Side-chain changes in a nanobody modelled against a PilT domain protein

The starting design is a 113-residue nanobody that sits across a helical face and the neighbouring loops of its target, a PilT domain protein from Methanomicrobiales. The structures and binding effects described here are all inferred by computation, and none has been measured.

Target sequence: MFNTSIITNIEFLGWSGHTETGYRKAVEFMSYSRIFSLNKEISEITIDLRRKYKIKLPDAVIAATAINYDLNLITRNEGDFNNIHGLEIYNPFI

Starting nanobody sequence: DVQLQASGGGSVQAGGSLRLSCVASQNISSIPNLGWYRQVPGSQRERVALIFNTLTFYAGSVEGRFTISRDNAKNSIYLQMNNLKPEDSAVYYCRAKDRRSYWGQGTQVTVSS

Numbering runs sequentially along each chain rather than following an antibody scheme. The nanobody's CDR2 covers the helical face, with Phe52, Leu55 and Phe57 gathered around target Ile45 and Asn53 hydrogen bonding to target Asp48 and Lys52. CDR1 and CDR3 meet the target loop from Asn82 to Glu88, largely through its backbone. Framework Tyr37 and CDR3 residues Arg95 and Lys97 converge on target Asp70. Every mutation is in the nanobody, and each variant is built on and compared with the reference, the best design up to that point.

The first variant, N33T/N53Y, brings a large decrease in predicted affinity. In the reference, Asn33 of CDR1 bonds to the backbone of target Gly86, and Asn53 of CDR2 to target Asp48 and Lys52. Shorter threonine and bulky tyrosine may be unable to reproduce these bonds, but the variant has no reliable pose in which to check.

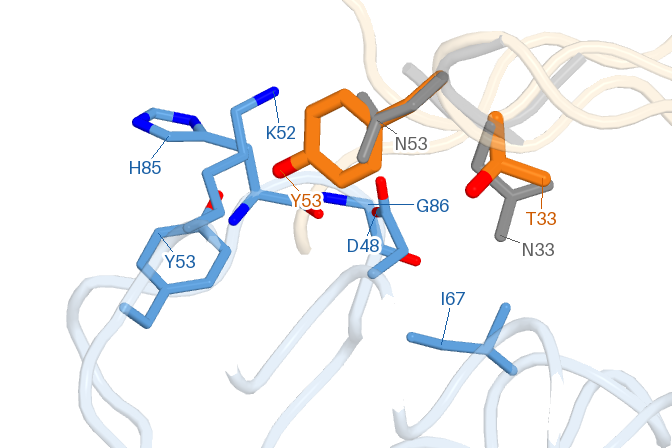
N33T/N53Y laid onto the reference pose near target Asp48, Lys52 and Gly86, with old side chains gray, new ones orange and target residues blue. In every panel, a dashed line is a polar contact in that particular model; some don't hold up in repeat predictions, and the text doesn't count them.

P32Q/K97T comes out behind in the prediction. In CDR1, glutamine keeps proline's contact with target His85 and adds a hydrogen bond to target Lys52. In CDR3, threonine rests on target Gly86 but gives up the lysine's salt bridge to target Asp70. That loss may matter, although new salt bridges from nanobody Arg47 and Arg95 complicate the explanation.

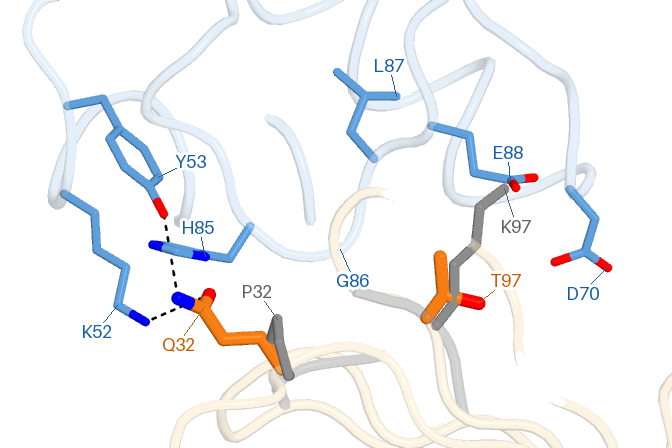
K97T and P32Q with target Lys52, Asp70, His85 and Gly86.

S30N/P32Q/S101K leaves predicted affinity about unchanged. The nanobody adopts a different pose, in which Gln32 only grazes target Leu73 and Lys101 of CDR3 forms a salt bridge with target Asp70. Position 30 of CDR1 makes no lasting contact as either residue. The shift makes this a poor guide to what these side chains offer in the original pose.

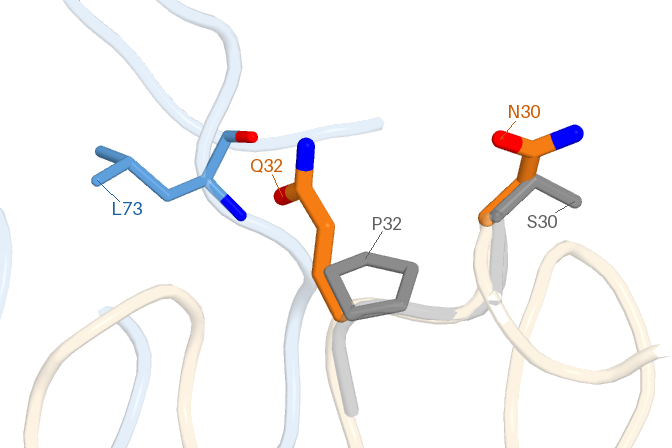
P32Q and S30N near target Leu73, with the old binder laid onto the new pose.

The predicted effect of F57N/D98Q is negative. Phe57 lies against target Glu41, Glu44 and Ile45, a surface that a small amide would probably cover less well. Asp98 of CDR3 bonds to target His85 and pairs its backbone with target Gly86 and Leu87. The variant's placement is uncertain, so the fate of these contacts is unknown.

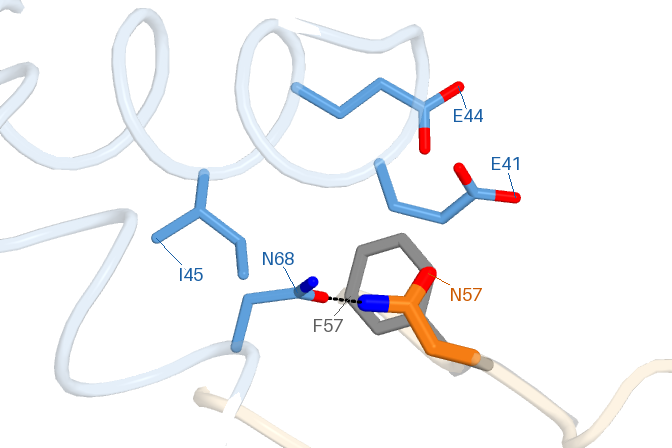
F57N beside target Glu41, Glu44 and Ile45.

With L50I/F52V/R99Q, the modelled interface deteriorates severely, and no dependable pose emerges. Leu50 of CDR2 only brushes target Ile67, but Phe52 fills the hydrophobic patch of target Ile45, Leu49 and Ile67, and Arg99 of CDR3 reaches the backbone of target Asn82 and Ile84. Valine and glutamine shorten both of those side chains, and either loss could be costly.

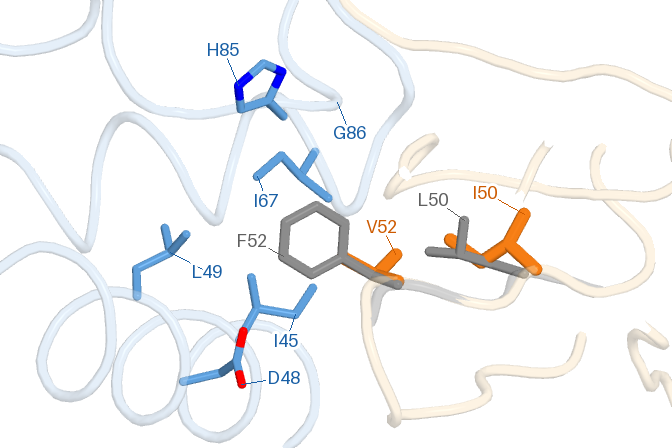
F52V and L50I laid onto the reference pose near target Ile45, Leu49 and Ile67.

F52I/D98G falls far behind in the prediction, again without a settled pose. Isoleucine remains hydrophobic but lacks the flat ring that spans the target's Ile45 patch. Glycine removes the side chain that bonds to target His85 and may loosen CDR3.

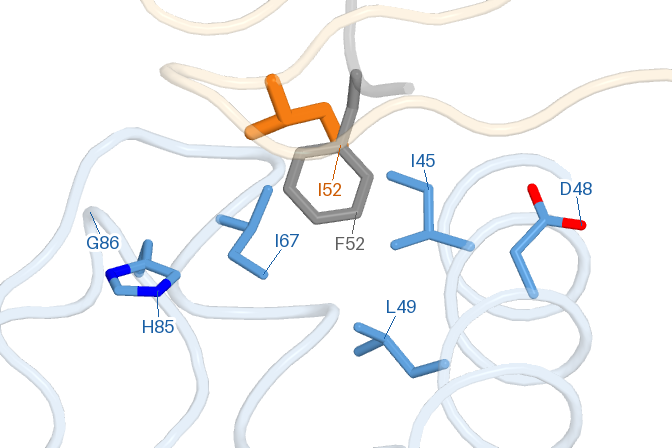
F52I among target Ile45, Leu49 and Ile67.

For F52W/D98G/R100K, the prediction is roughly level with the reference. Tryptophan keeps the phenylalanine's contacts, extends to target Gly86 and hydrogen bonds to target Asp48. Gly98 retains only glancing contacts, and position 100 of CDR3 stays at the fringe of target Glu88. Since the preceding variant also carries D98G, the contrast suggests that a broad aromatic ring suits position 52 better than a branched chain, though R100K differs too.

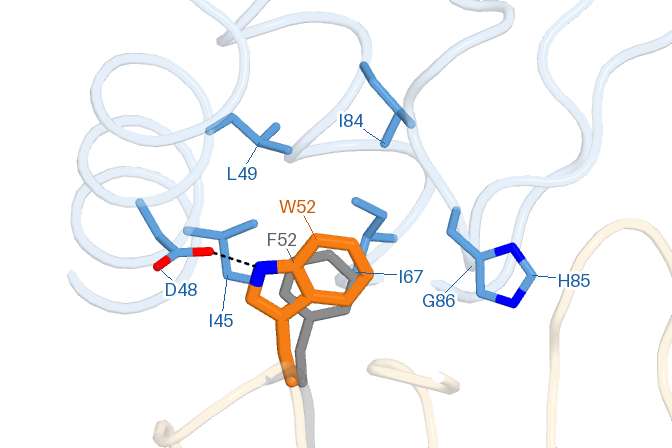
F52W with target Ile45, Asp48, Leu49, Ile67 and Gly86.

Predicted affinity decreases sharply with F52M/N53R/K97H. Flexible methionine replaces the ring on the hydrophobic patch, arginine brings positive charge near target Lys52, and mostly neutral histidine replaces the lysine paired with target Asp70. Each is a plausible liability, and no trustworthy pose is available to separate them.

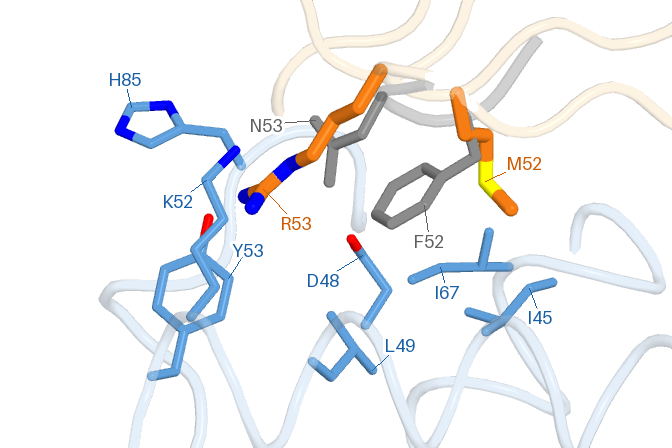
F52M and N53R laid onto the reference pose near target Ile45, Asp48, Lys52 and Ile67.

With P32Q/F57K, the modelled interface improves. Gln32 hydrogen bonds to target Tyr53 and to the backbone of target His85 and Gly86, which proline's side chain cannot do. Lys57 still lies on target Glu41 and Ile45 and adds a salt bridge to target Glu44, so it appears to suit a surface that is both hydrophobic and acidic. Nanobody Asp98 loses its bonds to the loop, while Arg99 gains bonds to target His85. The credit cannot be divided, and both mutations pass into the new reference.

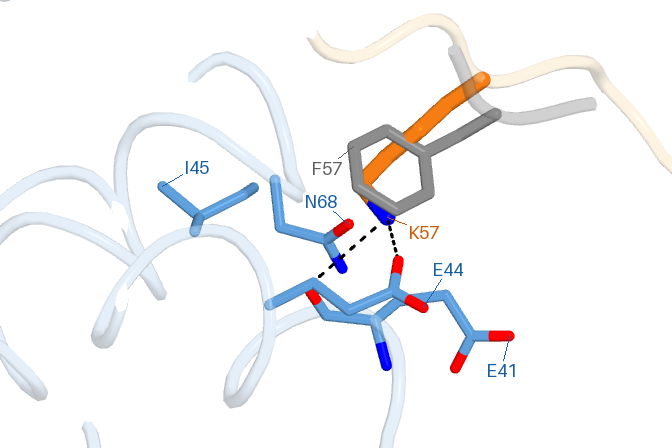
F57K beside target Glu41, Glu44 and Ile45.

F52Y/D98Y has a strongly negative predicted effect. Tyr52 keeps the hydrophobic contacts and bonds to the backbone of target His85, and Tyr98 engages target His85 and Gly86 where aspartate had little contact. However, nanobody Gln32 trades its bonds to target Tyr53, His85 and Gly86 for a bond to target Lys52. The tyrosines may be displacing it from a better arrangement.

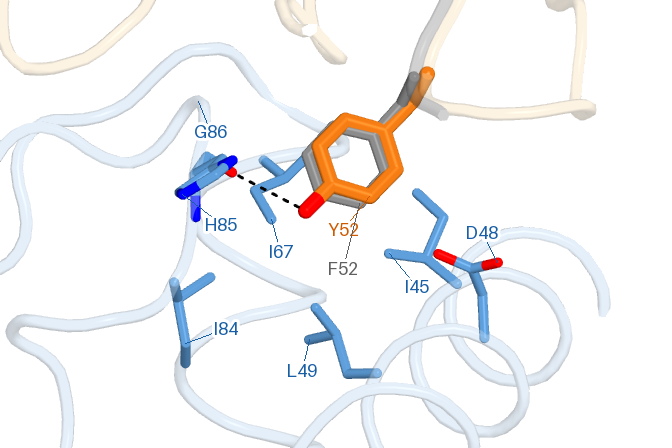
F52Y with target Ile45, Leu49, Ile67 and His85.

K57F/K97T/R100H comes out far behind in the prediction and cannot be placed with confidence. It removes the lysines that form salt bridges with target Glu44 and Asp70, along with the peripheral Arg100. Stripping so much positive charge from a binder facing acidic residues is a likely cause.

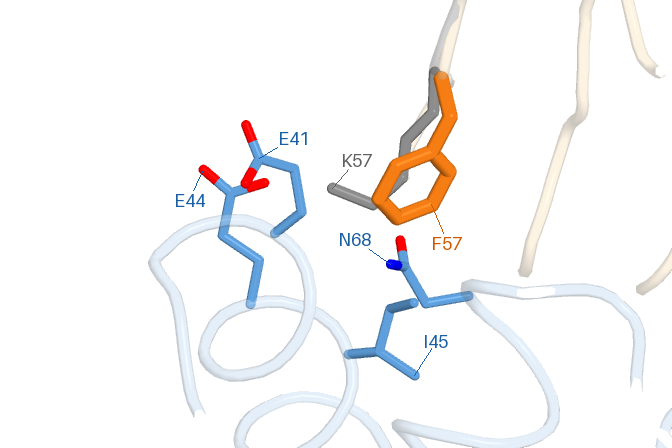
K57F laid onto the reference pose near target Glu41, Glu44 and Ile45.

A large fall in predicted affinity accompanies R100I/S101N. Both original CDR3 residues merely skim target Glu88; Ile100 now makes no lasting contact, while Asn101 hydrogen bonds to that glutamate. The cost may lie elsewhere in CDR3, since Lys97 loses its salt bridge to target Asp70 and Arg99 its backbone pairing with target His85, although Arg95 gains a salt bridge to target Glu88.

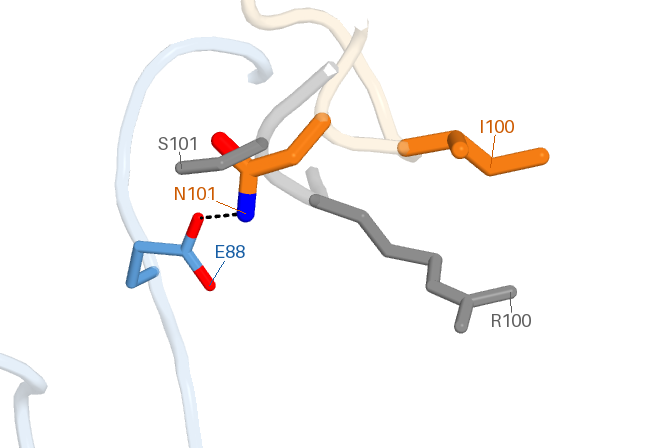
S101N and R100I near target Glu88.

Q32N/L55S makes the modelled interface deteriorate markedly. The shorter Asn32 keeps the bonds to the target loop's backbone but no longer reaches target Tyr53. Ser55 loses leucine's packing against target Glu44 and Ile45, and nearby Lys57 leaves both residues for target Asn68. Leu55 may therefore help seat CDR2 on the helix, though its effect is not isolated.

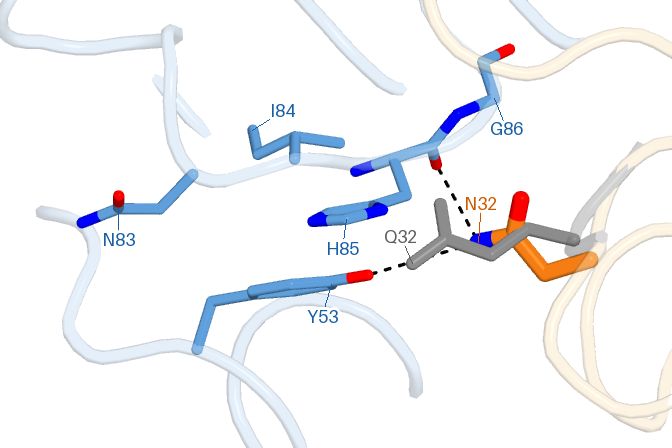
Q32N with target Tyr53, His85 and Gly86.

The predicted effect of F52L/K97T/R100K is also strongly negative. Leu52 touches target Ile45 and Ile67 but misses target Leu49, Thr97 gives up the salt bridge to target Asp70, and Lys100 remains peripheral. Nanobody Gln32 also loses its hydrogen bonds. New CDR3 bonds to target Leu87 and Glu88 apparently do not compensate.

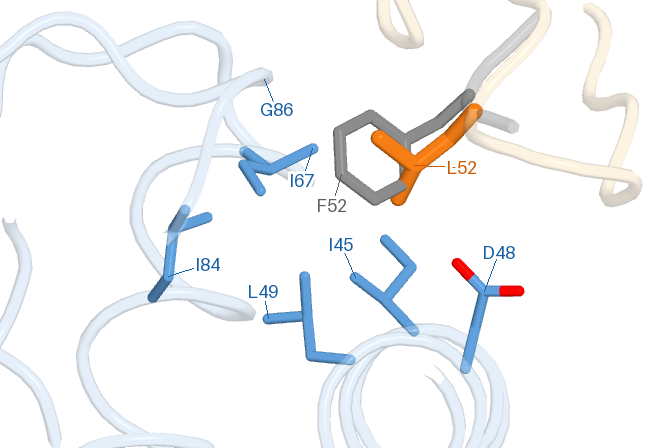
F52L among target Ile45, Leu49 and Ile67.

Predicted affinity decreases steeply for L55A/D98E/R99M, which yields no reliable pose. Alanine offers target Ile45 little to pack against, and methionine cannot make the arginine's side-chain hydrogen bonds to target Asn82 and His85. Asp98 has little contact in this reference, so the role of its replacement is unclear.

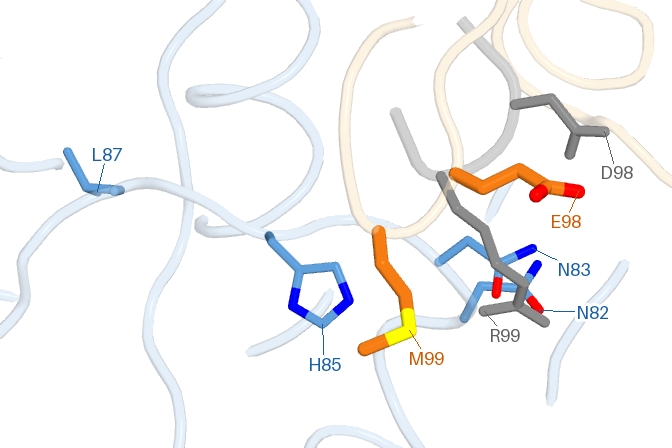
R99M and D98E near target Asn82, His85 and Leu87.

K97T/R100H/S101K comes out ahead in the prediction. Lys101 replaces a scarcely engaged serine, forming a salt bridge and a backbone hydrogen bond with target Glu88 and a hydrogen bond with target Asn72. Thr97 drops the salt bridge to target Asp70 but still rests on target Gly86 and Leu87, and His100 stays peripheral. Nanobody Gln32 extends its contacts to target Asn83 and Ile84. Earlier variants carrying K97T lack Lys101 and all fall behind, which suggests that moving the positive charge works better than simply removing it. All three mutations enter the reference.

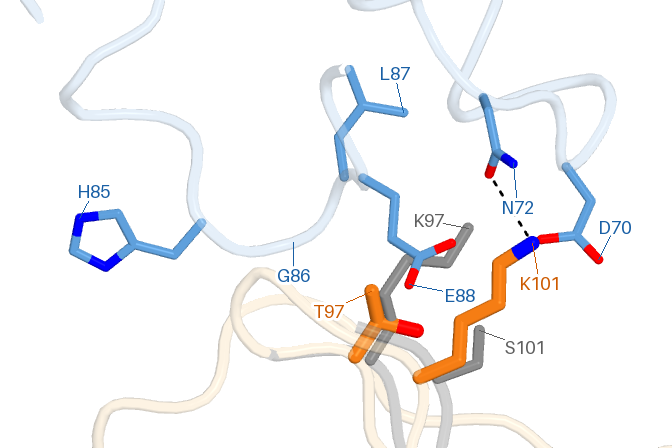
K97T and S101K with target Asp70, Asn72, Gly86, Leu87 and Glu88.

With Q32P/T97I/K101S, predicted affinity decreases. Ile97 touches the same target residues as threonine, but the other two mutations restore starting residues. Pro32 keeps only packing against target His85 and Gly86, and Ser101 loses the bonds to target Asn72 and Glu88. These polar losses are the likeliest explanation, even though nanobody Arg95 picks up target Glu88.

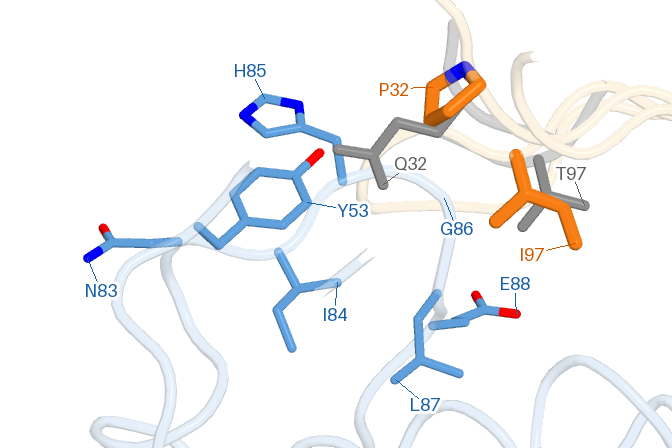
Q32P and T97I with target Tyr53, His85, Gly86 and Leu87.

L50R/F52Y/D98F has a negative predicted effect. Arg50 gains a hydrogen bond to target Asn68, and Phe98 lies on target His85 and pairs with the loop's backbone. Tyr52 bonds to target Asp48 but leaves target Leu49, while nanobody Gln32 loses part of its hold on the loop. As with F52Y/D98Y, the added contacts may come at the expense of more useful ones.

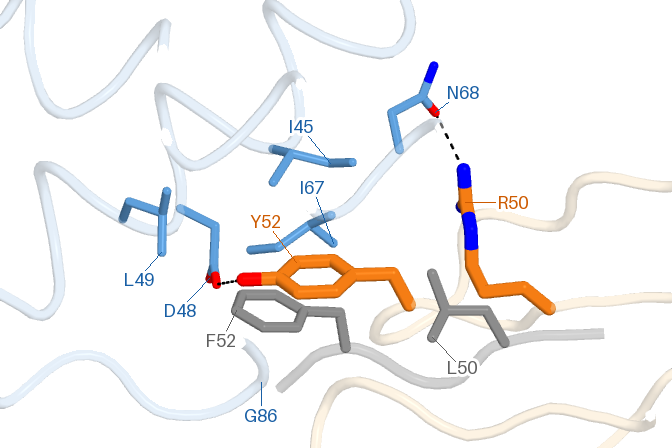
F52Y and L50R with target Ile45, Asp48, Leu49, Ile67 and Asn68.

The best design overall carries P32Q/F57K/K97T/R100H/S101K. It comes out far ahead of the start in the prediction, and its interface is modelled with confidence.

Final nanobody sequence: DVQLQASGGGSVQAGGSLRLSCVASQNISSIQNLGWYRQVPGSQRERVALIFNTLTKYAGSVEGRFTISRDNAKNSIYLQMNNLKPEDSAVYYCRATDRHKYWGQGTQVTVSS

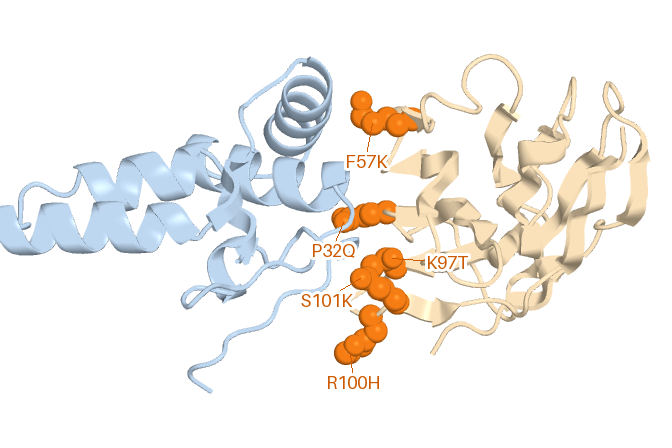
The final complex, with the target pale blue, the nanobody pale orange and the side chains that differ from the start as orange spheres.

Because the mutations come in groups, the lessons for single positions remain inferences. On the helical face, the predictions favor a broad aromatic side chain at nanobody position 52, covering target Ile45, Leu49 and Ile67. Phenylalanine serves, and tryptophan appears tolerated. Beside it they favor leucine at 55 against target Ile45, a compact amide at 53 toward target Asp48, and lysine at 57 to pair with target Glu44.

Along the target loop from Asn82 to Glu88, they favor side chains that bond to exposed backbone, namely nanobody Gln32, Asn33 and Arg99. Target Asp70 is held by nanobody Tyr37 and Arg95, and target Glu88 by Lys101, with which a neutral threonine at 97 is sufficient. Nanobody positions 98 and 100 make little direct contact in the best design, yet changes there are not necessarily harmless.

The predictions argue against aliphatic residues or tyrosine at nanobody position 52, small residues at 55, loss of Arg99, and removal of positive charge without a replacement near the target's acidic residues. They also disfavor added bulk that gains local contacts while drawing Gln32 away from the target loop.